Side-chain swaps in a nanobody designed against ribosomal protein bS6

The target was small ribosomal subunit protein bS6 from Verrucomicrobiota.

Target sequence: MHTKTYKASFILDTHNYNQPTETIIERLKTVITSIQGEILNVLDMGDKALSRVTKQKFTSGRYVQIDIKGPGSIPQVLKEKLRLDKTINRILIETI

Starting nanobody, numbered sequentially along the chain: EVQLVESGGGLVQAGGSLRLSCVASGIITDTNLLAWYRQPPGNERDWVATIFRSYTSYADSVKGRFTVSRDNAKNTLYLQMNSLEPEDTATYYCWDYDRDIWGQGTLVTVSS

This is the structural model for those sequences.
């Protein structure tokens, strides 16, 4: 089976839910492994806030990156599932 | 509060078959990501199989022998286990990603 390496970038909602950020991150790691993904690295980049100085929309929340090794199905399945997850404000997956 | 209840475990001879069920007390739809895990005696909990919409995936150790499926009308997740081996002996758990809940487990013992 051919595998690829992905960088998945997440913006977690830190304002509207009573779950600790660590709990959300662990659930993300679990779902990734449940779709045949291997976790290579987890980078918690901390909270970022909307800039009021610029006109550009800036998504606030906790920024997390996870490096994943796995099958070609990972980007589609992960995005389809996590679009429905209200604790995830944004997801971007890049092949690297 | 939604609960998951596994059933169908038991003692079975190597080469035999079992079907496990996981009944949810709440509504399950195609948008739920559901999985089976197992915990062999004295070991860590291992991933077995996942279902989300039409996507299914299996651990290499069970591929070709186990089949995951669901019946949304019954709020039930299934695991059909064929060609069972002693190494399949474990407590089997179902997991609901969306609610982040686990069942209490059902014990499967495969004797040689």
């Amino acid at each position: 089976m051919h595998t690829k390496t992905y960088k998945a970038s997440f913006i977690l909602d830190t304002h509207n839910y009573n779950q600790p950020t660590e709990t959300i991150i662990e659930r993300l790691k679990t779902v990734i492994t449940s779709i045949q993904g291997e976790i290579l690295n987890v980078l918690d980049m901390g909270d970022k806030a909307l800039s009021r100085v610029t006109k550009q929309k800036f998504t606030s929340g906790r920024y997390v990156q996870i490096d994943i090794k796995g099958p070609g199905s990972i980007p589609q399945v992960l995005k389809e599932k996590l679009r429905l997850d209200k604790t995830i404000n944004r997801i971007l997956i890049e092949t690297i | 509060e939604v609960q998951l209840v596994e059933s169908g475990g038991g003692l079975v001879q190597a080469g035999g078959s079992l079907r496990l069920s996981c009944v949810a007390s709440g509504i399950i739809t195609d948008t739920n990501l559901l999985a089976w895990y197992r915990q062999p005696p004295g070991n860590e909990r291992d991933w077995v199989a996942t279902i989300f919409r039409s996507y299914t995936s299996y651990a290499d150790s069970v591929k070709g022998r186990f089949t995951v499926s669901r019946d949304n009308a019954k709020n039930t997740l299934y695991l059909q286990m064929n060609s069972l081996e002693p190494e399949d002996t474990a407590t089997y758990y179902c997991w609901d990603y969306d609610r982040d809940i686990w069942g209490q487990g059902t014990l499967v013992t495969v004797s040689s």

All structures and outcomes described here were computed, with each effect judged at the modelled interface, and none was measured.

When introduced into the nanobody, T31A improved predicted binding. In CDR1, T31 had packed against target L84 and hydrogen-bonded through its backbone to target K81. Alanine kept the bond but gave up the packing. Elsewhere in the binder, framework Y37 gained a hydrogen bond to the backbone of target T30, while Y97 lost its backbone bond to target R27. These exchanges did not clearly explain the gain. The mutant became the baseline.

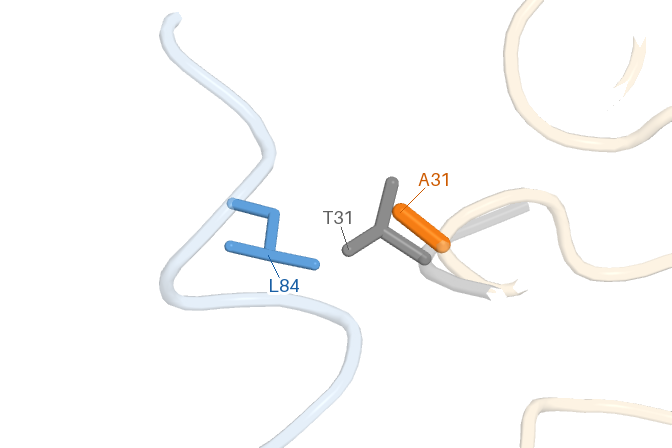
T31A beside target L84, with the old side chain in gray, the new one in orange and target residues in blue. Throughout, dashed lines are the polar contacts of just the one model drawn; some don't hold up in repeat predictions, and the text doesn't count them.

F52R+S57Y was read as a large loss in predicted affinity. In CDR2, F52 had rested on target E80, K81 and L84, while S57 bonded to the backbone of target S34 and touched Q36. The mutant could not be placed reliably on the target. Arginine may have been unwelcome beside K81, but either swap could have been responsible.

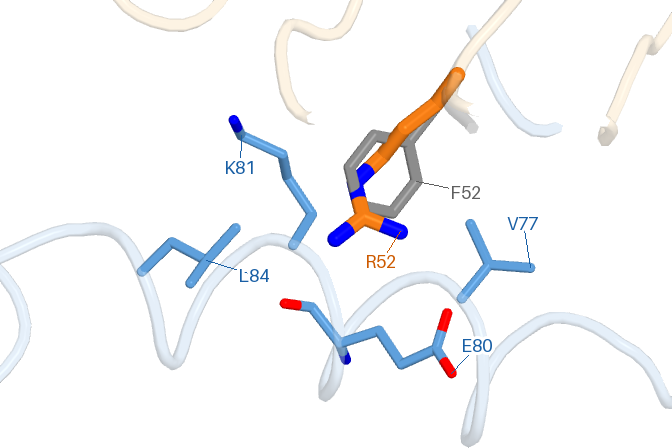
F52R overlaid on the baseline pose, near target V77, E80, K81 and L84.

By the model's reckoning, A31S+Y55S bound far more weakly than the baseline. Y55, in CDR2, had covered target I35 and V77 and bonded to the I35 backbone. No dependable complex emerged. Serine could in principle preserve the backbone bond at binder position 31, so losing the ring over a hydrophobic patch seemed the likelier cause.

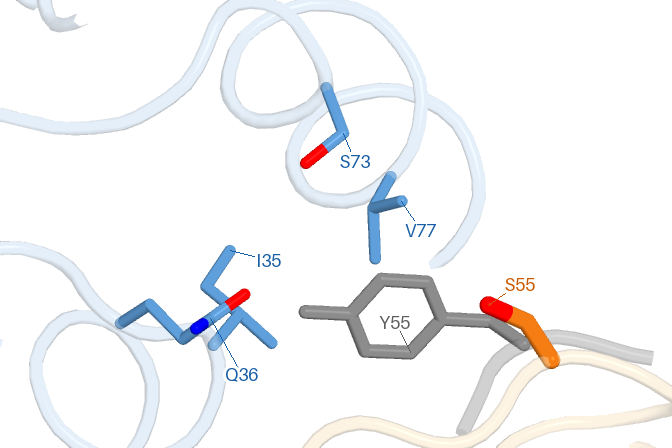
Y55S overlaid on the baseline pose, with target I35, Q36 and V77.

The pair A31P+Y97W severely impaired predicted binding. Y97, in CDR3, had lain against target R27, V31, K81, L82 and D85, and hydrogen-bonded to D85. The mutant's placement was uncertain. Tryptophan is bulkier and lacks the hydroxyl, while proline restricts the backbone, so both swaps offered plausible explanations.

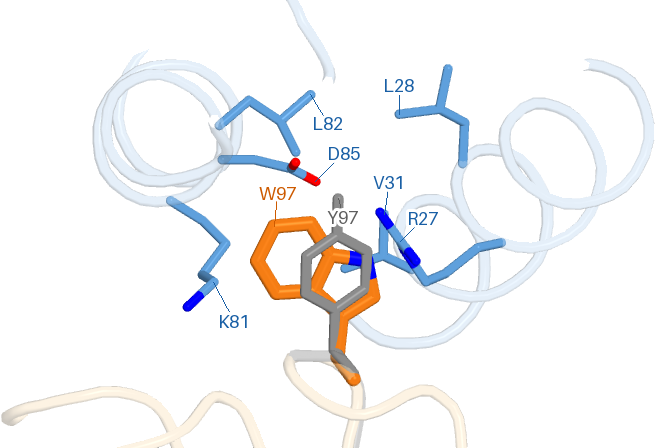
Y97W overlaid on the baseline pose, among target R27, V31, K81, L82 and D85.

For S57F+D100N, the prediction was a gain in affinity. F57 traded the serine's bond to target S34 for packing on I35 and V77, and still touched Q36. Binder Y55 no longer packed on target I35, but gained hydrogen bonds to Q76 and E80 and packing on E80. In CDR3, N100 lay against target R27 as aspartate had. Better coverage of the hydrophobic patch may have helped, although the swaps were not tested separately. Both entered the baseline.

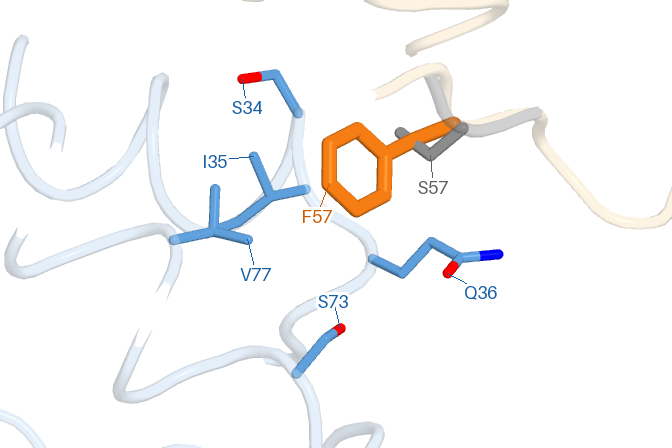
S57F next to target S34, I35, Q36 and V77.

The model rated A31S+L33E a much weaker binder than this new baseline. L33, in CDR1, had packed on target V31 and K81, and the mutant found no convincing arrangement. Although glutamate can pair with lysine, burying its charge against a valine was probably costly. A contribution from A31S could not be excluded.

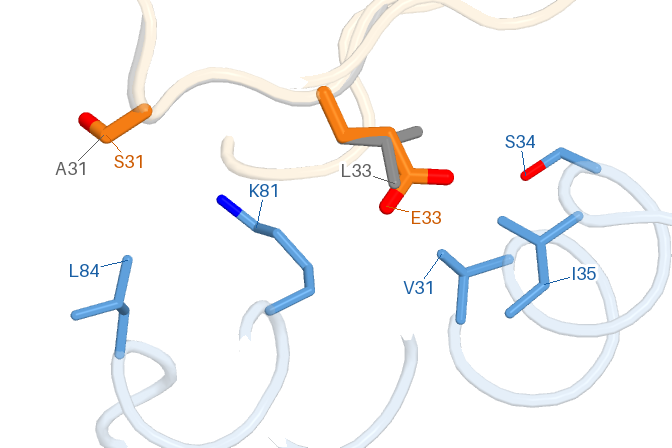
L33E+A31S overlaid on the baseline pose, near target V31, K81 and L84.

Introducing L33F+Y97R sharply reduced predicted binding. Both original residues had contacted target V31 and K81, and their replacements yielded no trustworthy pose. Phenylalanine may have crowded the leucine's site, while arginine brought positive charge close to target R27 and K81.

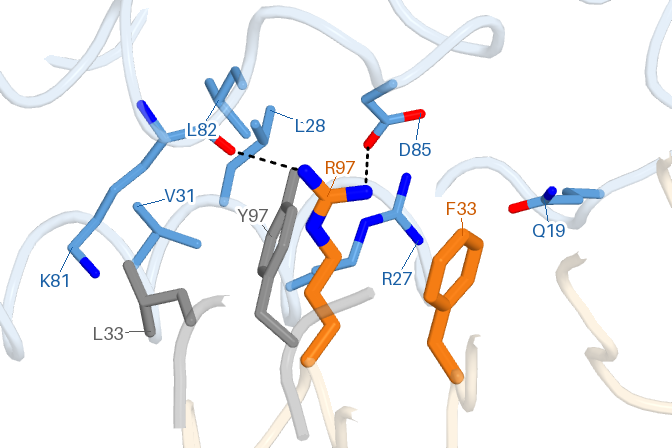
Y97R+L33F with target R27, V31, K81, L82 and D85.

The computed verdict on L33Y+F57D was a steep fall in affinity. The model could not settle on a complex. Tyrosine may have been too large for the leucine's place against target V31, and aspartate seemed a poor substitute for the ring covering target I35 and V77.

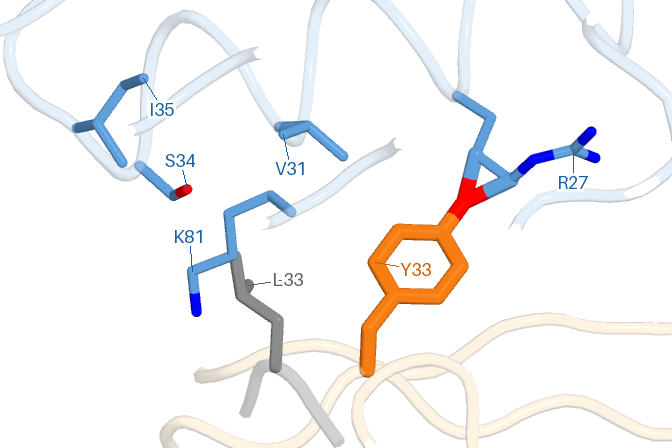
L33Y beside target V31, S34, I35 and K81.

As modelled, A31F+Y97H was far weaker than the baseline, and its position on the target was unresolved. Histidine probably could not both fill the space at target V31 and L82 and reach D85 as tyrosine had. The added bulk at binder position 31 may also have interfered.

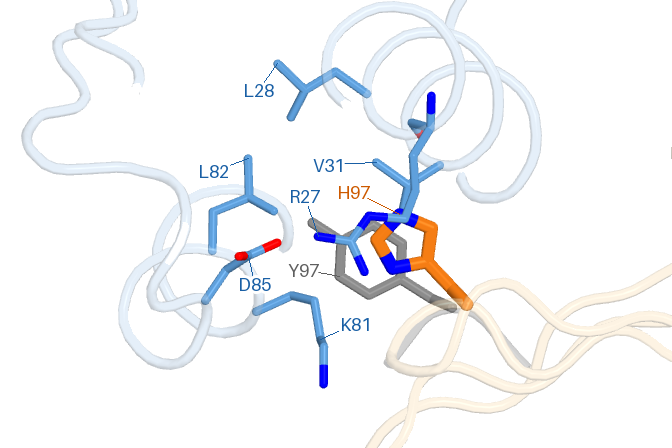
Y97H overlaid on the baseline pose, among target R27, V31, K81, L82 and D85.

Together, Y55R+F57Y greatly weakened predicted binding. Y55 had bonded to target Q76 and E80, and both binder rings had packed on target V77. No reliable pose remained. Arginine might have paired with E80 but perhaps could not replace the ring's packing, and the extra hydroxyl at position 57 may have been poorly accommodated.

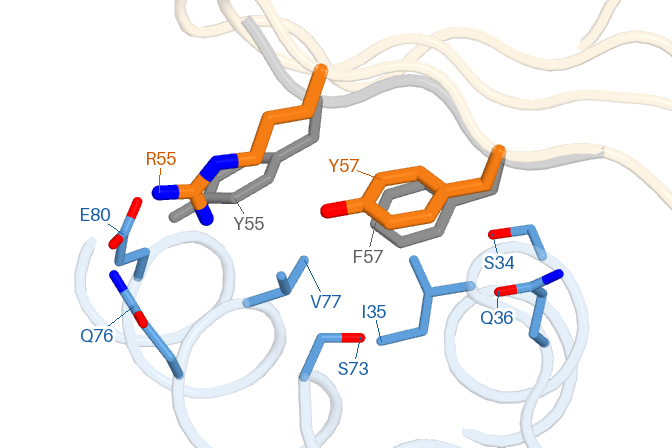
F57Y+Y55R overlaid on the baseline pose, near target I35, Q76, V77 and E80.

R53K was expected to make no real difference to affinity. Lysine preserved the salt bridge from this CDR2 position to target E80, suggesting that either positive side chain would serve. Framework W47 lost a contact with target T33 at no apparent cost. The baseline kept its arginine.

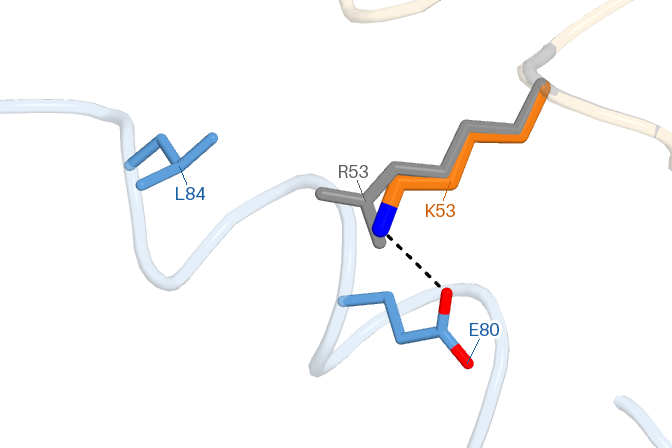
R53K with target E80 and L84.

In the model, F52L+Y97F bound much less well than the baseline. F52 had been packing on target V77, E80 and K81, and Y97 had been bonding to target D85. Although both swaps were conservative, the mutant had no credible placement. The ring at position 52, the hydroxyl at position 97, or both, appeared to matter.

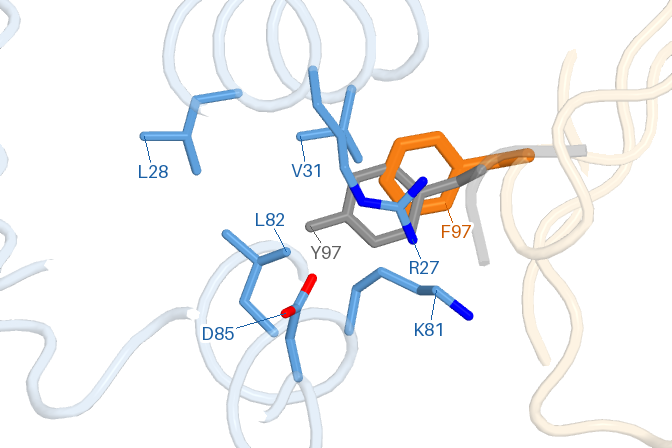
Y97F among target R27, V31, K81, L82 and D85.

On its own, L33Q badly impaired predicted binding, leaving no well-defined complex. Glutamine is close to leucine in size but ends in a polar amide. This lone swap suggested that the contact with target V31 and the hydrocarbon stem of K81 called for a nonpolar side chain.

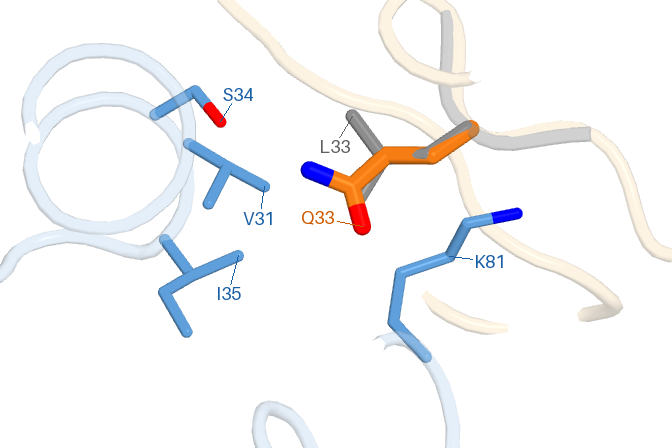
L33Q overlaid on the baseline pose, beside target V31, S34, I35 and K81.

The forecast for A31G+Y97E was a large drop in affinity, and the pose was again uncertain. Glutamate removed the ring from target V31 and L82 and put a negative charge near D85, which was probably unfavorable. Glycine may also have loosened the binder backbone that bonded to target K81.

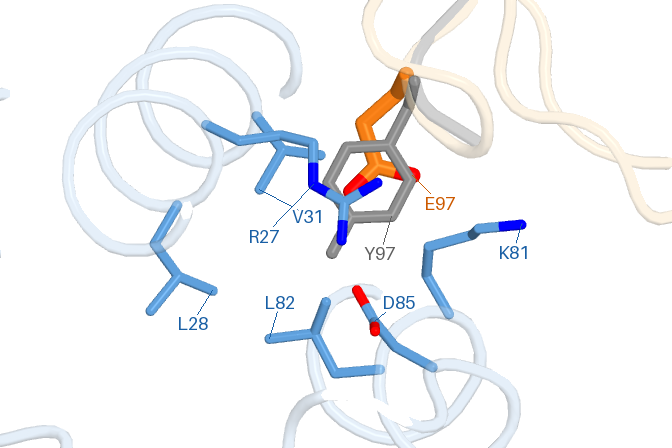
Y97E overlaid on the baseline pose, among target R27, V31, K81, L82 and D85.

R53L+Y55R was computed to be a far poorer binder than the baseline. Both original residues had engaged target E80, R53 through a salt bridge and Y55 through a hydrogen bond and packing. The model found no secure fit, so moving the positive charge to position 55 apparently could not make up for what was removed.

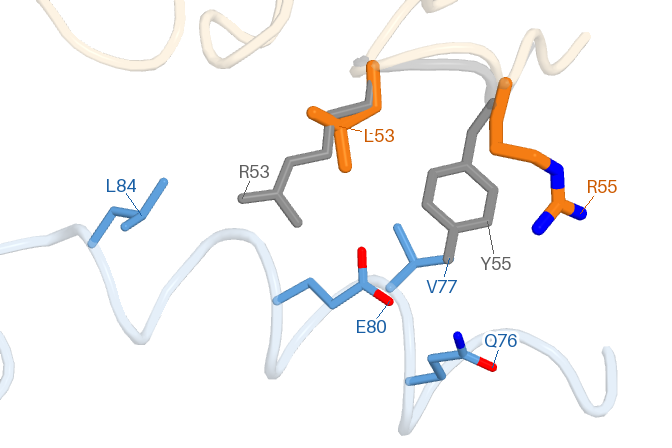
Y55R+R53L overlaid on the baseline pose, with target Q76, V77, E80 and L84.

Placed in the baseline, F57L+Y58M improved predicted binding. L57 still packed on target I35 and Q36 but no longer reached V77. Its CDR2 neighbor Y58 had made a backbone hydrogen bond to target Q36, which M58 only grazed. Elsewhere, binder Y37 gained a hydrogen bond to target S34, and binder W102 came to rest on target T30. The smaller side chains may have let the nanobody seat differently, though neither could be credited alone. Both were carried forward.

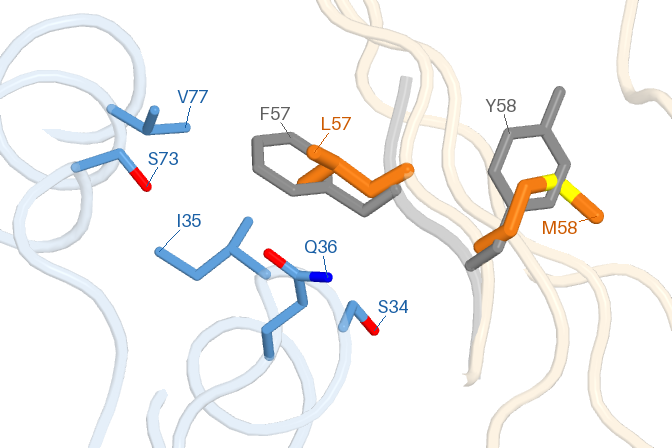
F57L+Y58M near target S34, I35, Q36 and V77.

The prediction for A31D+N100D was a rise in affinity. D31 kept the backbone bond to target K81 and restored packing on L84, while D100, a return to the starting residue, stayed against target R27. Binder F52 lost contact with target V77, and W102 with target T30. Negative charges near K81 and R27 may have helped, but neither aspartate formed a modelled salt bridge, and the contacts left the gain partly unexplained. The mutant became the baseline.

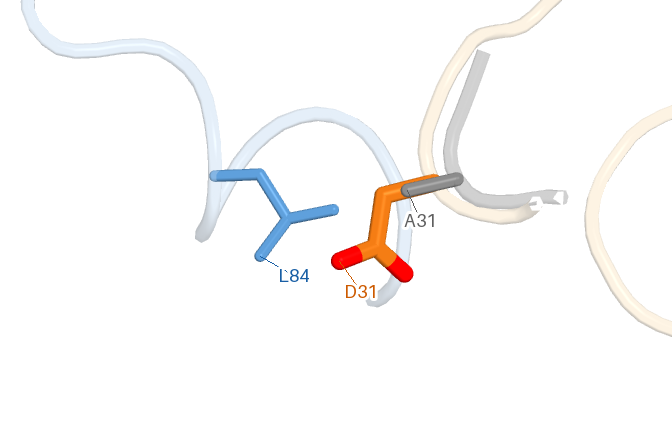
A31D beside target L84.

The best design overall was therefore T31D+S57L+Y58M relative to the start. It was predicted to bind far better than the starting nanobody, with a confidently modelled interface.

Final sequence: EVQLVESGGGLVQAGGSLRLSCVASGIITDDNLLAWYRQPPGNERDWVATIFRSYTLMADSVKGRFTVSRDNAKNTLYLQMNSLEPEDTATYYCWDYDRDIWGQGTLVTVSS

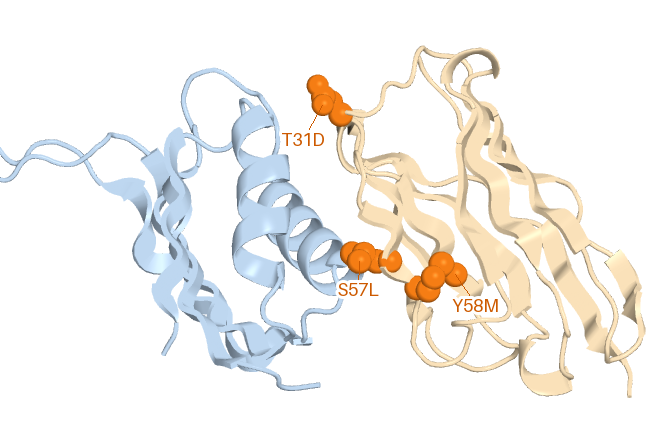
The final complex, with the target in pale blue, the binder in pale orange and side chains that differ from the start as orange spheres.

Taken together, the predictions favored a binder that covered the target's helical surface with nonpolar and aromatic side chains and met the nearby charges with complementary ones. Binder L33 and Y97 shared target V31 and K81, with Y97 also bonding to D85. F52 and Y55 covered the region around target E80, and a positive residue at binder position 53, arginine or lysine, paired with it. Binder D98 formed a salt bridge with target K81, W95 packed on target R27, T30 and V31, and Y37, W47 and T50 bonded to target S34, although none of these binder positions was varied.

There was more latitude at binder positions 31, 57 and 100. The favored combination placed leucine against target I35 and aspartates near target K81 and R27. The predictions argued most directly against a polar residue at binder position 33. They also discouraged larger rings there and the replacement of F52, Y55 or Y97, even by a close relative in the case of F52 or Y97, although that evidence came entirely from paired swaps.